# Fitting an antibody to a charged, largely helical surface

How can an antibody grip a surface crowded with both positive and negative charges? Charged groups lose water when buried and need polar partners in return, while the long hydrocarbon stems of lysine and arginine offer room for nonpolar packing. That is the problem posed by this site on the Activator of Hsp90 ATPase homologue 1/2-like C-terminal domain-containing protein from a Gemmatimonadales bacterium.

Target sequence, possibly one domain of the protein: MKGPPGVHPTVQAIEKTVELSAPPERVWRALTDPEELAAWFPDHAEVDLRPGGNGSWAWDKHGKFAVRFEIVDPPLHLAWRWSHDPKIPVDVGVTTRVEFTLTPRHDGGTTLRLEETGFTTETHYTQNVSGWDHELRELVGFLARKS

Starting antibody Fv: VH: QVQLQQSGAELVKPGASVKLSCKASGYDITKKFLYWVKQRPGQGLEWIGEILARDNFKNFNEKFKSKATLTVDKSSSTAYMQLSSLTSEDSAVYYCTRGGRDGYWGQGTLVTVSA VL: DIQMTQSPASLSVSVGETVTITCRASENIRELLAWYQQKQGKSPQLLVYAADFLEDGVPSRFSGSGSGTQYSLKINSLQSEDFGSYYCQHTLVAPHTFGGGTKLEIK

The predicted pose of the binder on its target:
């Protein structure tokens, strides 16, 4: 079956939900402050924290990936796009969109929902499913350690 | 290339203090948790404490809270652990390690407390 | 403090056998569990992190599994270089306690 001209089938979205012991404002800092990010996510982070702001996530083993912020609604809603190839700027290549939604819990913690969409290959999808499982466990530990 | 290089073996007397070092290369030592582990001969591993120097954050196993002092010197990229009021129970190998999602360990420093 | 109960304390096995080592946490550790191998006279070496992620360079005969309070390390088709001591460690909250260890000996 062919869709309309200019529409291609896409790989399914990544969806994760994580229960965090910290309140949304603390979780927000962990997601947005470059020094905090460097403790659980990339080895090095650059963040221009505004809609349309540029950033980067860099791993010593994997290189530096371009980031563009789309939604910055503290402390509850963050979205950014990123390139999957360190050689390609975010404006030019295939990107995926990462969205975090923070919901306060009655016990003072936060329910974090992550969604990543826009995958065009199963390889990138599979890599990022595994990558997010790892990184979200690191976030749980980081916030628990620093609570 | 991340590497943790520890200071050499120490032979010390009971009641003294010793300061062990752990030199980090390949990253900014202040931006990652670094923690210390004790292993007595023929025994298992004991977690001593951790430091994140960027935030002036330290945490200790209660057992070691009055025994160990953790510091970091950014200019030399070196972490230190001072052990005070040494007894024979402090004779062990001490490791520094970068925690979290990677497996970087120092080679260990043997401390022998002998009258 | 979260207590880690590791079993067995020692195990005599032959090359080629499959080995399972277990760790039980006194409370839910959110899959923040590592497994280490230690050869005599050497530093511990990371095998598995976050319960089931294999460290780079570790042979695929090693695998981790578990959730909540119950975790396992499995070694399929044991090789002669696999003898030594094994430790689990949780990394949720301080203190990040280790299990008591498992000494794996050649039969």
């Amino acid at each position: 079956m062919k869709g309309p001209p200019g529409v291609h089938p896409t790989v399914q979205a990544i969806e994760k939900t994580v229960e965090l012991s910290a309140p949304p404002e603390r979780v927000w800092r962990a997601l947005t402050d470059p020094e905090e990010l460097a403790a659980w996510f990339p080895d090095h982070a650059e963040v221009d924290l505004r809609p349309g702001g540029n950033g980067s996530w860099a791993w010593d083993k994997h290189g530096k990936f371009a980031v563009r912020f789309e939604i910055v609604d503290p402390p509850l809603h963050l979205a950014w796009r990123w390139s999957h190839d360190p050689k390609i700027p975010v404006d030019v290549g295939v990107t995926t969109r990462v969205e975090f939604t923070l919901t306060p819990r009655h016990d003072g913690g936060t329910t974090l929902r992550l969604e990543e969409t826009g995958f065009t290959t199963e390889t990138h999808y599979t890599q990022n499913v595994s990558g997010w499982d790892h990184e979200l466990r690191e976030l749980v530990g980081f916030l628990a350690r620093k609570s | 290339q991340v590497q943790l290089q520890q200071s050499g073996a120490e032979l010390v007397k009971p009641g003294a203090s010793v300061k062990l070092s752990c030199k980090a290369s390949g990253y900014d030592i202040t931006k990652k948790f670094l923690y210390w582990v004790k292993q007595r001969p023929g025994q298992g591993l004991e977690w001593i404490g951790e430091i994140l120097a960027r935030d002036n954050f330290k945490n200790f196993n209660e057992k070691f809270k009055s025994k160990a002092t953790l510091t970091v010197d950014k200019s030399s990229s070196t972490a230190y652990m001072q052990l005070s009021s040494l007894t024979s129970e402090d004779s062990a190998v001490y490791y520094c390690t970068r925690g979290g999602r990677d497996g970087y360990w120092g080679q260990g420093t043997l401390v022998t407390v002998s009258a | 403090d979260i207590q880690m109960t590791q079993s067995p304390a020692s195990l005599s096995v032959s090359v080629g056998e499959t080995v399972t080592i277990t760790c039980r946490a006194s409370e839910n550790i959110r899959e923040l569990l590592a497994w280490y191998q230690q050869k005599q006279g050497k530093s511990p070496q990371l095998l598995v992190y976050a319960a089931d992620f294999l460290e780079d360079g570790v042979p695929s005969r090693f695998s981790g599994s578990g959730s909540g309070t119950q975790y396992s390390l499995k070694i399929n088709s044991l090789q002669s270089e696999d003898f030594g001591s094994y430790y689990c460690q949780h990394t949720l909250v301080a203190p990040h306690t280790f299990g008591g260890g498992t000494k794996l000996e050649i039969k």

All structures and outcomes here, whether gains, losses or ties, are computational predictions rather than measurements. Antibody residues are marked HC (heavy chain) or LC (light chain) and numbered sequentially along each chain; unmarked residues belong to the target. Each variant is compared with the template, the best design up to that point.

## HC R54Y/G100L and LC E31F/H96L

What happens when these four loop positions all take aromatic or aliphatic side chains?

Result: The variant ranks far better and becomes the template. In CDR-H2, HC R54 forms a salt bridge with E35 but sits near the like charge of K146. HC Y54 still packs against E35 and hydrogen-bonds to E36 and K146, so a neutral hydroxyl may suit these mixed charges better.

HC L100 reaches R145, where glycine has no steady contact. LC F31 and LC L96 pack against R137 and R145 respectively, as their predecessors do, and HC N59 gains a hydrogen bond to the R145 backbone. Since the substitutions arrive together, none can take the credit alone.

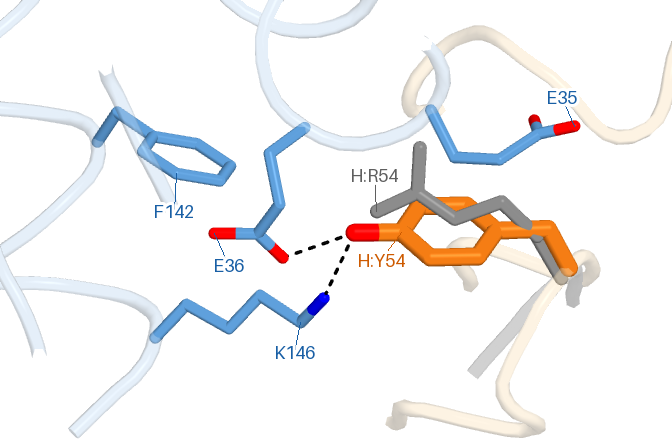
HC R54Y beside E35, E36, F142 and K146, with the old side chain gray, the new one orange and target residues blue. Here and below, any dashes link polar atoms that lie close in one sampled model; only those that persist from model to model count as bonds in the text.

## HC Y54H

Can a smaller polar ring stand in for this tyrosine?

Result: The calculation disfavors it, and HC Y54 stays. Histidine still rests against E35, but the hydrogen bonds to E36 and K146 disappear, probably because it lacks tyrosine's reach. A new salt bridge from HC K31 to E35 does not make up the difference.

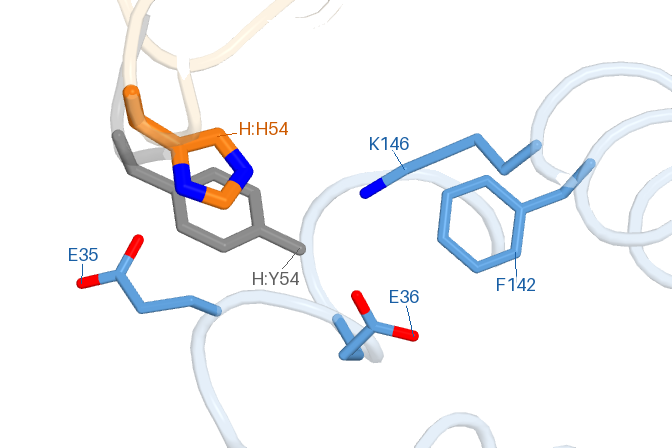
HC Y54H with target residues E35, E36, F142 and K146.

## HC F57H

How does histidine fare in place of phenylalanine farther along CDR-H2?

Result: The substitution is predicted to be advantageous and enters the template. HC F57 packs against R145 and K146. Histidine keeps the K146 contact and hydrogen-bonds to the R145 backbone, which a phenyl ring cannot do; this combination plausibly explains the gain. HC R101 also picks up contact with H134.

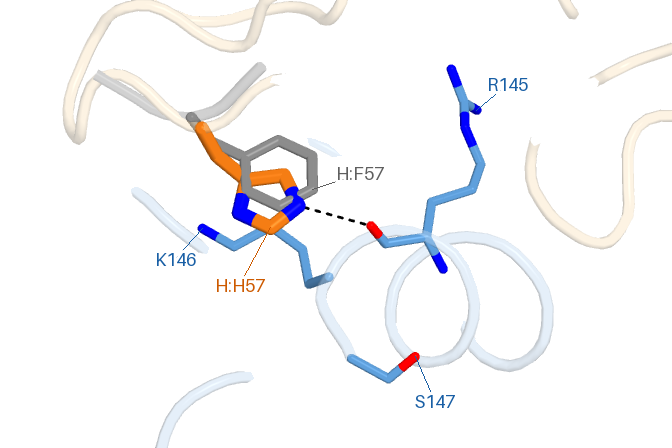
HC F57H with target residues R145, K146 and S147.

## HC L100G

What comes of returning this CDR-H3 position to glycine?

Result: The variant ranks better, so the glycine is carried forward. By now HC L100 only grazes R145, and glycine makes no lasting contact. Neighboring HC R101 trades packing on H134 for packing on W40. Glycine's flexibility may let the loop settle more comfortably, and the leucine appears unnecessary for the earlier gain.

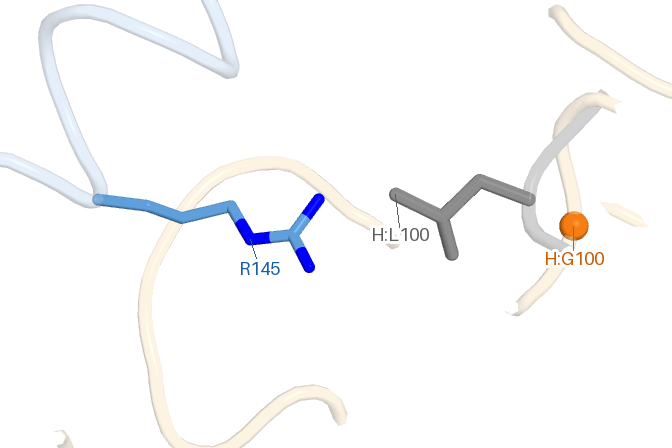
HC L100G with target residue R145.

## HC L52E

What does an acid do in place of this CDR-H2 leucine?

Result: It is predicted to be severely damaging, and HC L52 is kept. Leucine packs against K146. Glutamate forms a salt bridge with that lysine instead, while HC F33 loses contact with F142. The ion pair probably cannot repay the lost nonpolar packing and the cost of stripping water from a carboxylate.

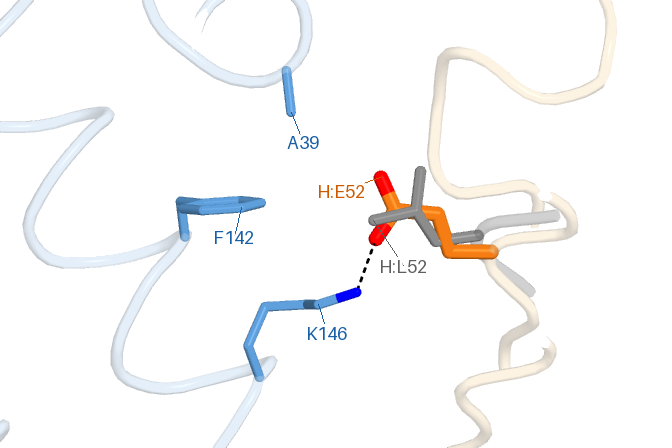
HC L52E with target residues A39, F142 and K146.

## HC H57Q

Is glutamine interchangeable with histidine here?

Result: This variant ranks far worse, leaving the template unchanged. Glutamine packs against K146 but misses the R145 backbone. Hydrogen bonds from HC K31 to H44 and from HC Y54 to K146 also vanish. Polarity alone seems insufficient: histidine's rigid ring may hold its nitrogen where a flexible amide does not stay.

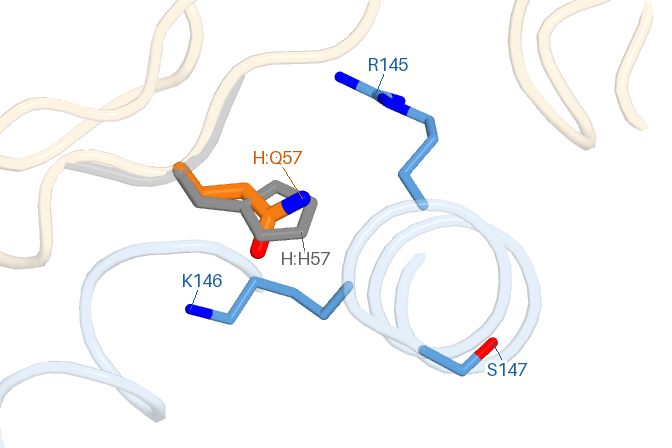
HC H57Q with target residues R145, K146 and S147.

## HC K31N

How does CDR-H1 respond to a shorter, uncharged side chain?

Result: The substitution is predicted to be tolerated, with essentially no change, and the template keeps lysine. Both residues pack against A38. Asparagine exchanges the hydrogen bond to H44 for bonds to the side chain and backbone of E35, apparently an even trade.

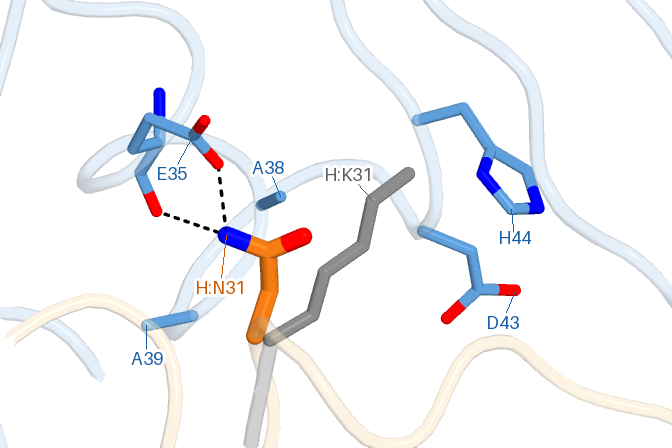
HC K31N with target residues E35, A38, A39, D43 and H44.

## LC L96K

What follows from placing a positive charge in CDR-L3?

Result: The calculation strongly disfavors the variant, and LC L96 remains. Leucine packs against R145. With lysine, the complex cannot be modelled reliably, so no new contacts can be described. Repulsion from R145 is a reasonable but unconfirmed explanation.

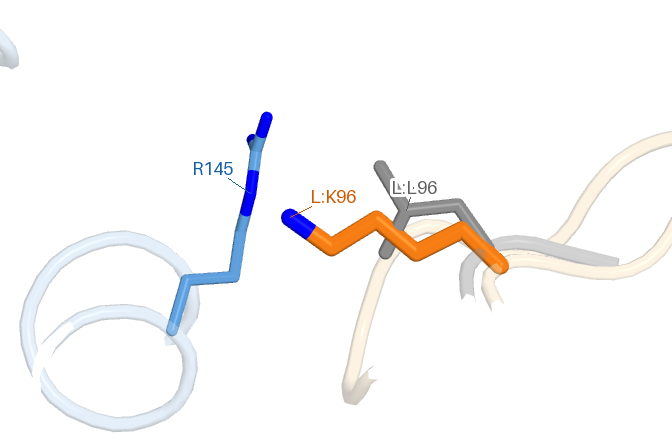
LC L96K, laid onto the template's pose, with target residue R145.

## LC F53Y

Does adding a hydroxyl to this CDR-L2 ring matter?

Result: The variant ranks about level with the template and is not adopted. Both rings pack against S130 and H134, and tyrosine adds hydrogen bonds to their backbones. Those bonds may merely replace ones made with water.

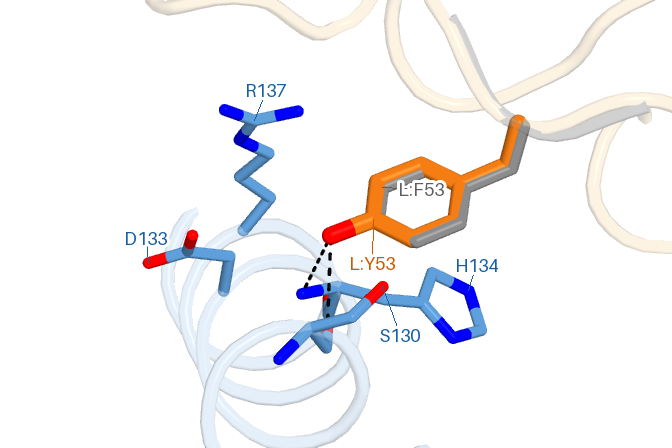
LC F53Y with target residues S130, D133, H134 and R137.

## LC L96F

How does a larger hydrophobic side chain compare with this leucine?

Result: Phenylalanine ranks far worse, so leucine is retained. The ring still packs against R145, but HC L52 loses its packing on K146 and HC Y54 its hydrogen bond to that lysine. HC K31 shifts from H44 to a salt bridge with E35. Extra bulk near the junction of the two chains may disturb how the heavy chain sits.

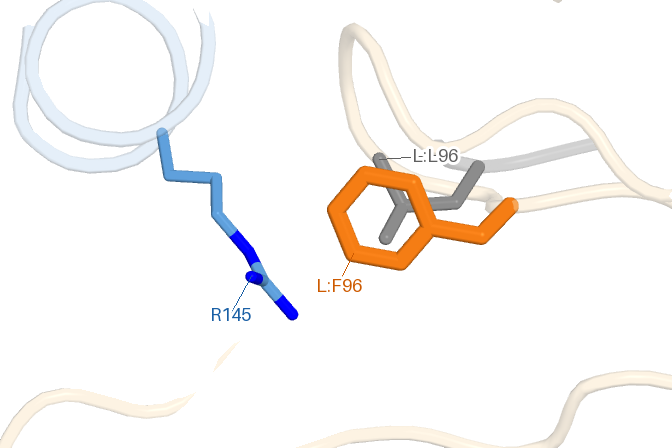
LC L96F with target residue R145.

## HC K31L

What if this CDR-H1 position carries no polar group at all?

Result: The predicted effect is neutral, and HC K31 stays. Leucine gives up the hydrogen bond to H44 and packs against E35 and A38. Lysine, asparagine and leucine all touch A38 and rank alike, suggesting that no particular polar contact is needed here.

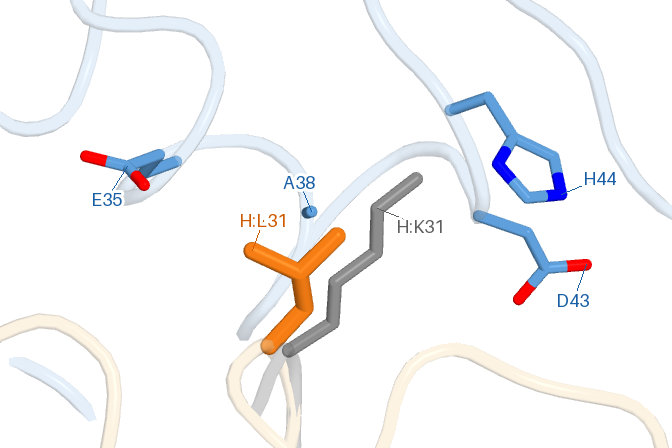
HC K31L with target residues E35, A38, D43 and H44.

## HC F33Y

What does a hydroxyl do on this CDR-H1 ring?

Result: It is predicted to be highly damaging, and the template keeps HC F33. Phenylalanine nestles against F142, R145 and K146, whereas tyrosine retains only R145. HC L52 and HC Y54 lose their interactions with K146, and HC K31 its bond to H44. Unlike LC F53, this ring seems too closely enclosed to accept a hydroxyl.

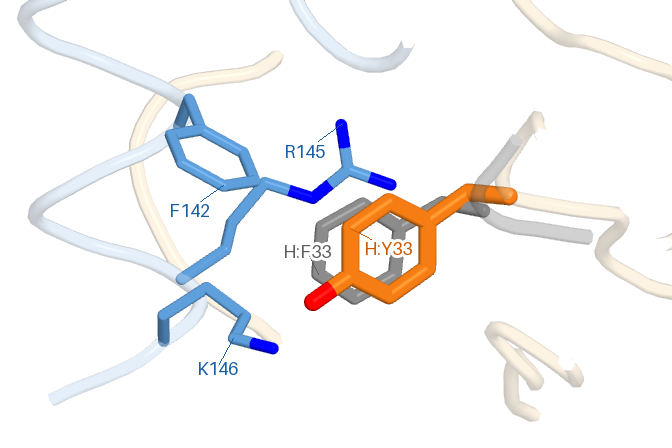
HC F33Y with target residues F142, R145 and K146.

## HC Y35S/Y54N and LC D52I/L96V

How do these four substitutions across both chains perform together?

Result: The combination ranks far worse, and none is kept. HC N54 barely reaches E35 and lacks tyrosine's hydrogen bonds to E36 and K146. LC I52 only brushes R137, forfeiting the aspartate's salt bridge. HC S35, like the tyrosine it replaces, scarcely meets R145, while LC V96 still packs there.

Elsewhere, LC V93 leaves A144, and HC R101 swaps W40 for H134. The lost polar contacts are plausible causes, but the blame cannot be assigned to any one substitution.

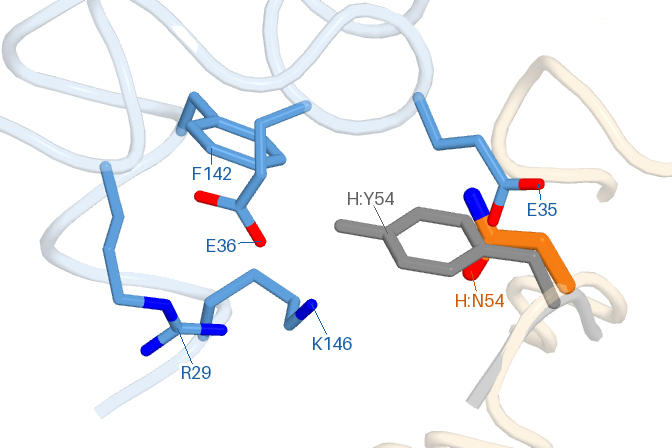
HC Y54N with target residues R29, E35, E36, F142 and K146.

## HC D55E

What is the effect of lengthening this CDR-H2 acid by one methylene?

Result: The variant is heavily disfavored by the calculation, and HC D55 stays. Both acids pair with K146 and lie near the like charge of E36. Glutamate adds a salt bridge to R29, HC K32 gains packing on D43 and HC R101 on H134, while HC K31 loses its bond to H44. These contacts do not explain so large a drop.

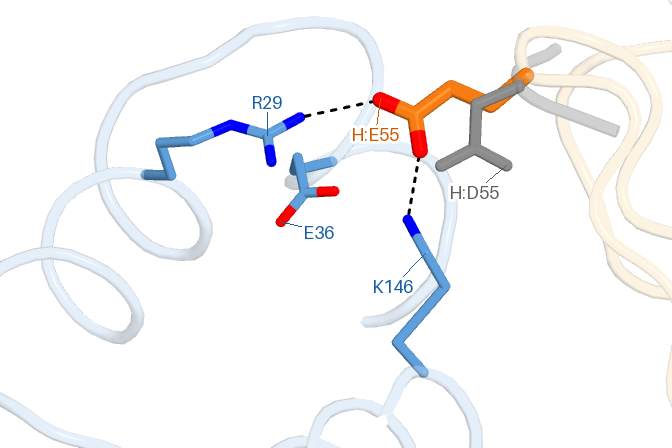
HC D55E with target residues R29, E36 and K146.

## The resulting design

The best design carries HC R54Y/F57H and LC E31F/H96L, with HC G100 restored. It ranks far better than the start, and its interface is predicted with confidence.

Final sequence: VH: QVQLQQSGAELVKPGASVKLSCKASGYDITKKFLYWVKQRPGQGLEWIGEILAYDNHKNFNEKFKSKATLTVDKSSSTAYMQLSSLTSEDSAVYYCTRGGRDGYWGQGTLVTVSA VL: DIQMTQSPASLSVSVGETVTITCRASENIRFLLAWYQQKQGKSPQLLVYAADFLEDGVPSRFSGSGSGTQYSLKINSLQSEDFGSYYCQHTLVAPLTFGGGTKLEIK

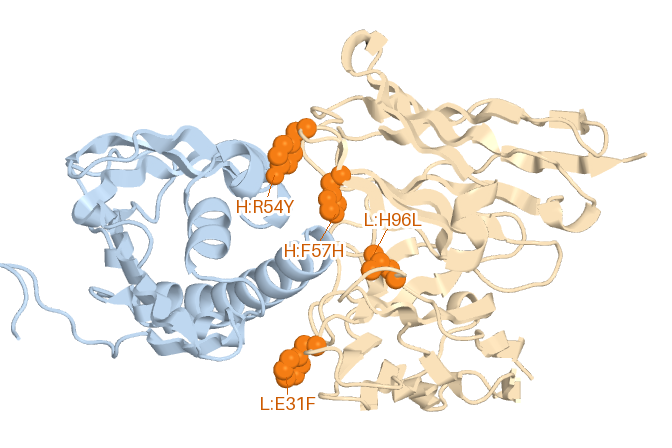
The whole final complex, with the target pale blue, the antibody pale orange and side chains that differ from the start shown as orange spheres.

## What does this target want from a binder?

The predictions favor close packing around R145 and K146, using phenylalanine at HC 33 and leucine at HC 52 and LC 96. Nearby, they favor polar rings that reach specific partners: HC Y54 for E36 and K146, and HC H57 for the R145 backbone. Aspartate is preferred to glutamate at HC 55, and glycine to leucine at HC 100.

Salt bridges also span the modelled interface: HC K32 with D43, HC E50 with R145, HC R101 with E135, LC D52 with R137 and LC D56 with K61. LC F31 and LC L32 pack against R137. None of these is tested alone. HC 31 accepts varied chemistry, and LC 53 takes either phenylalanine or tyrosine.

The calculations argue against an acid at HC 52, a hydroxyl at HC 33, lysine or a bulky phenyl ring at LC 96, shorter side chains at HC 54 and glutamine at HC 57. An extra salt bridge or hydrogen bond is not enough by itself to improve the predicted fit.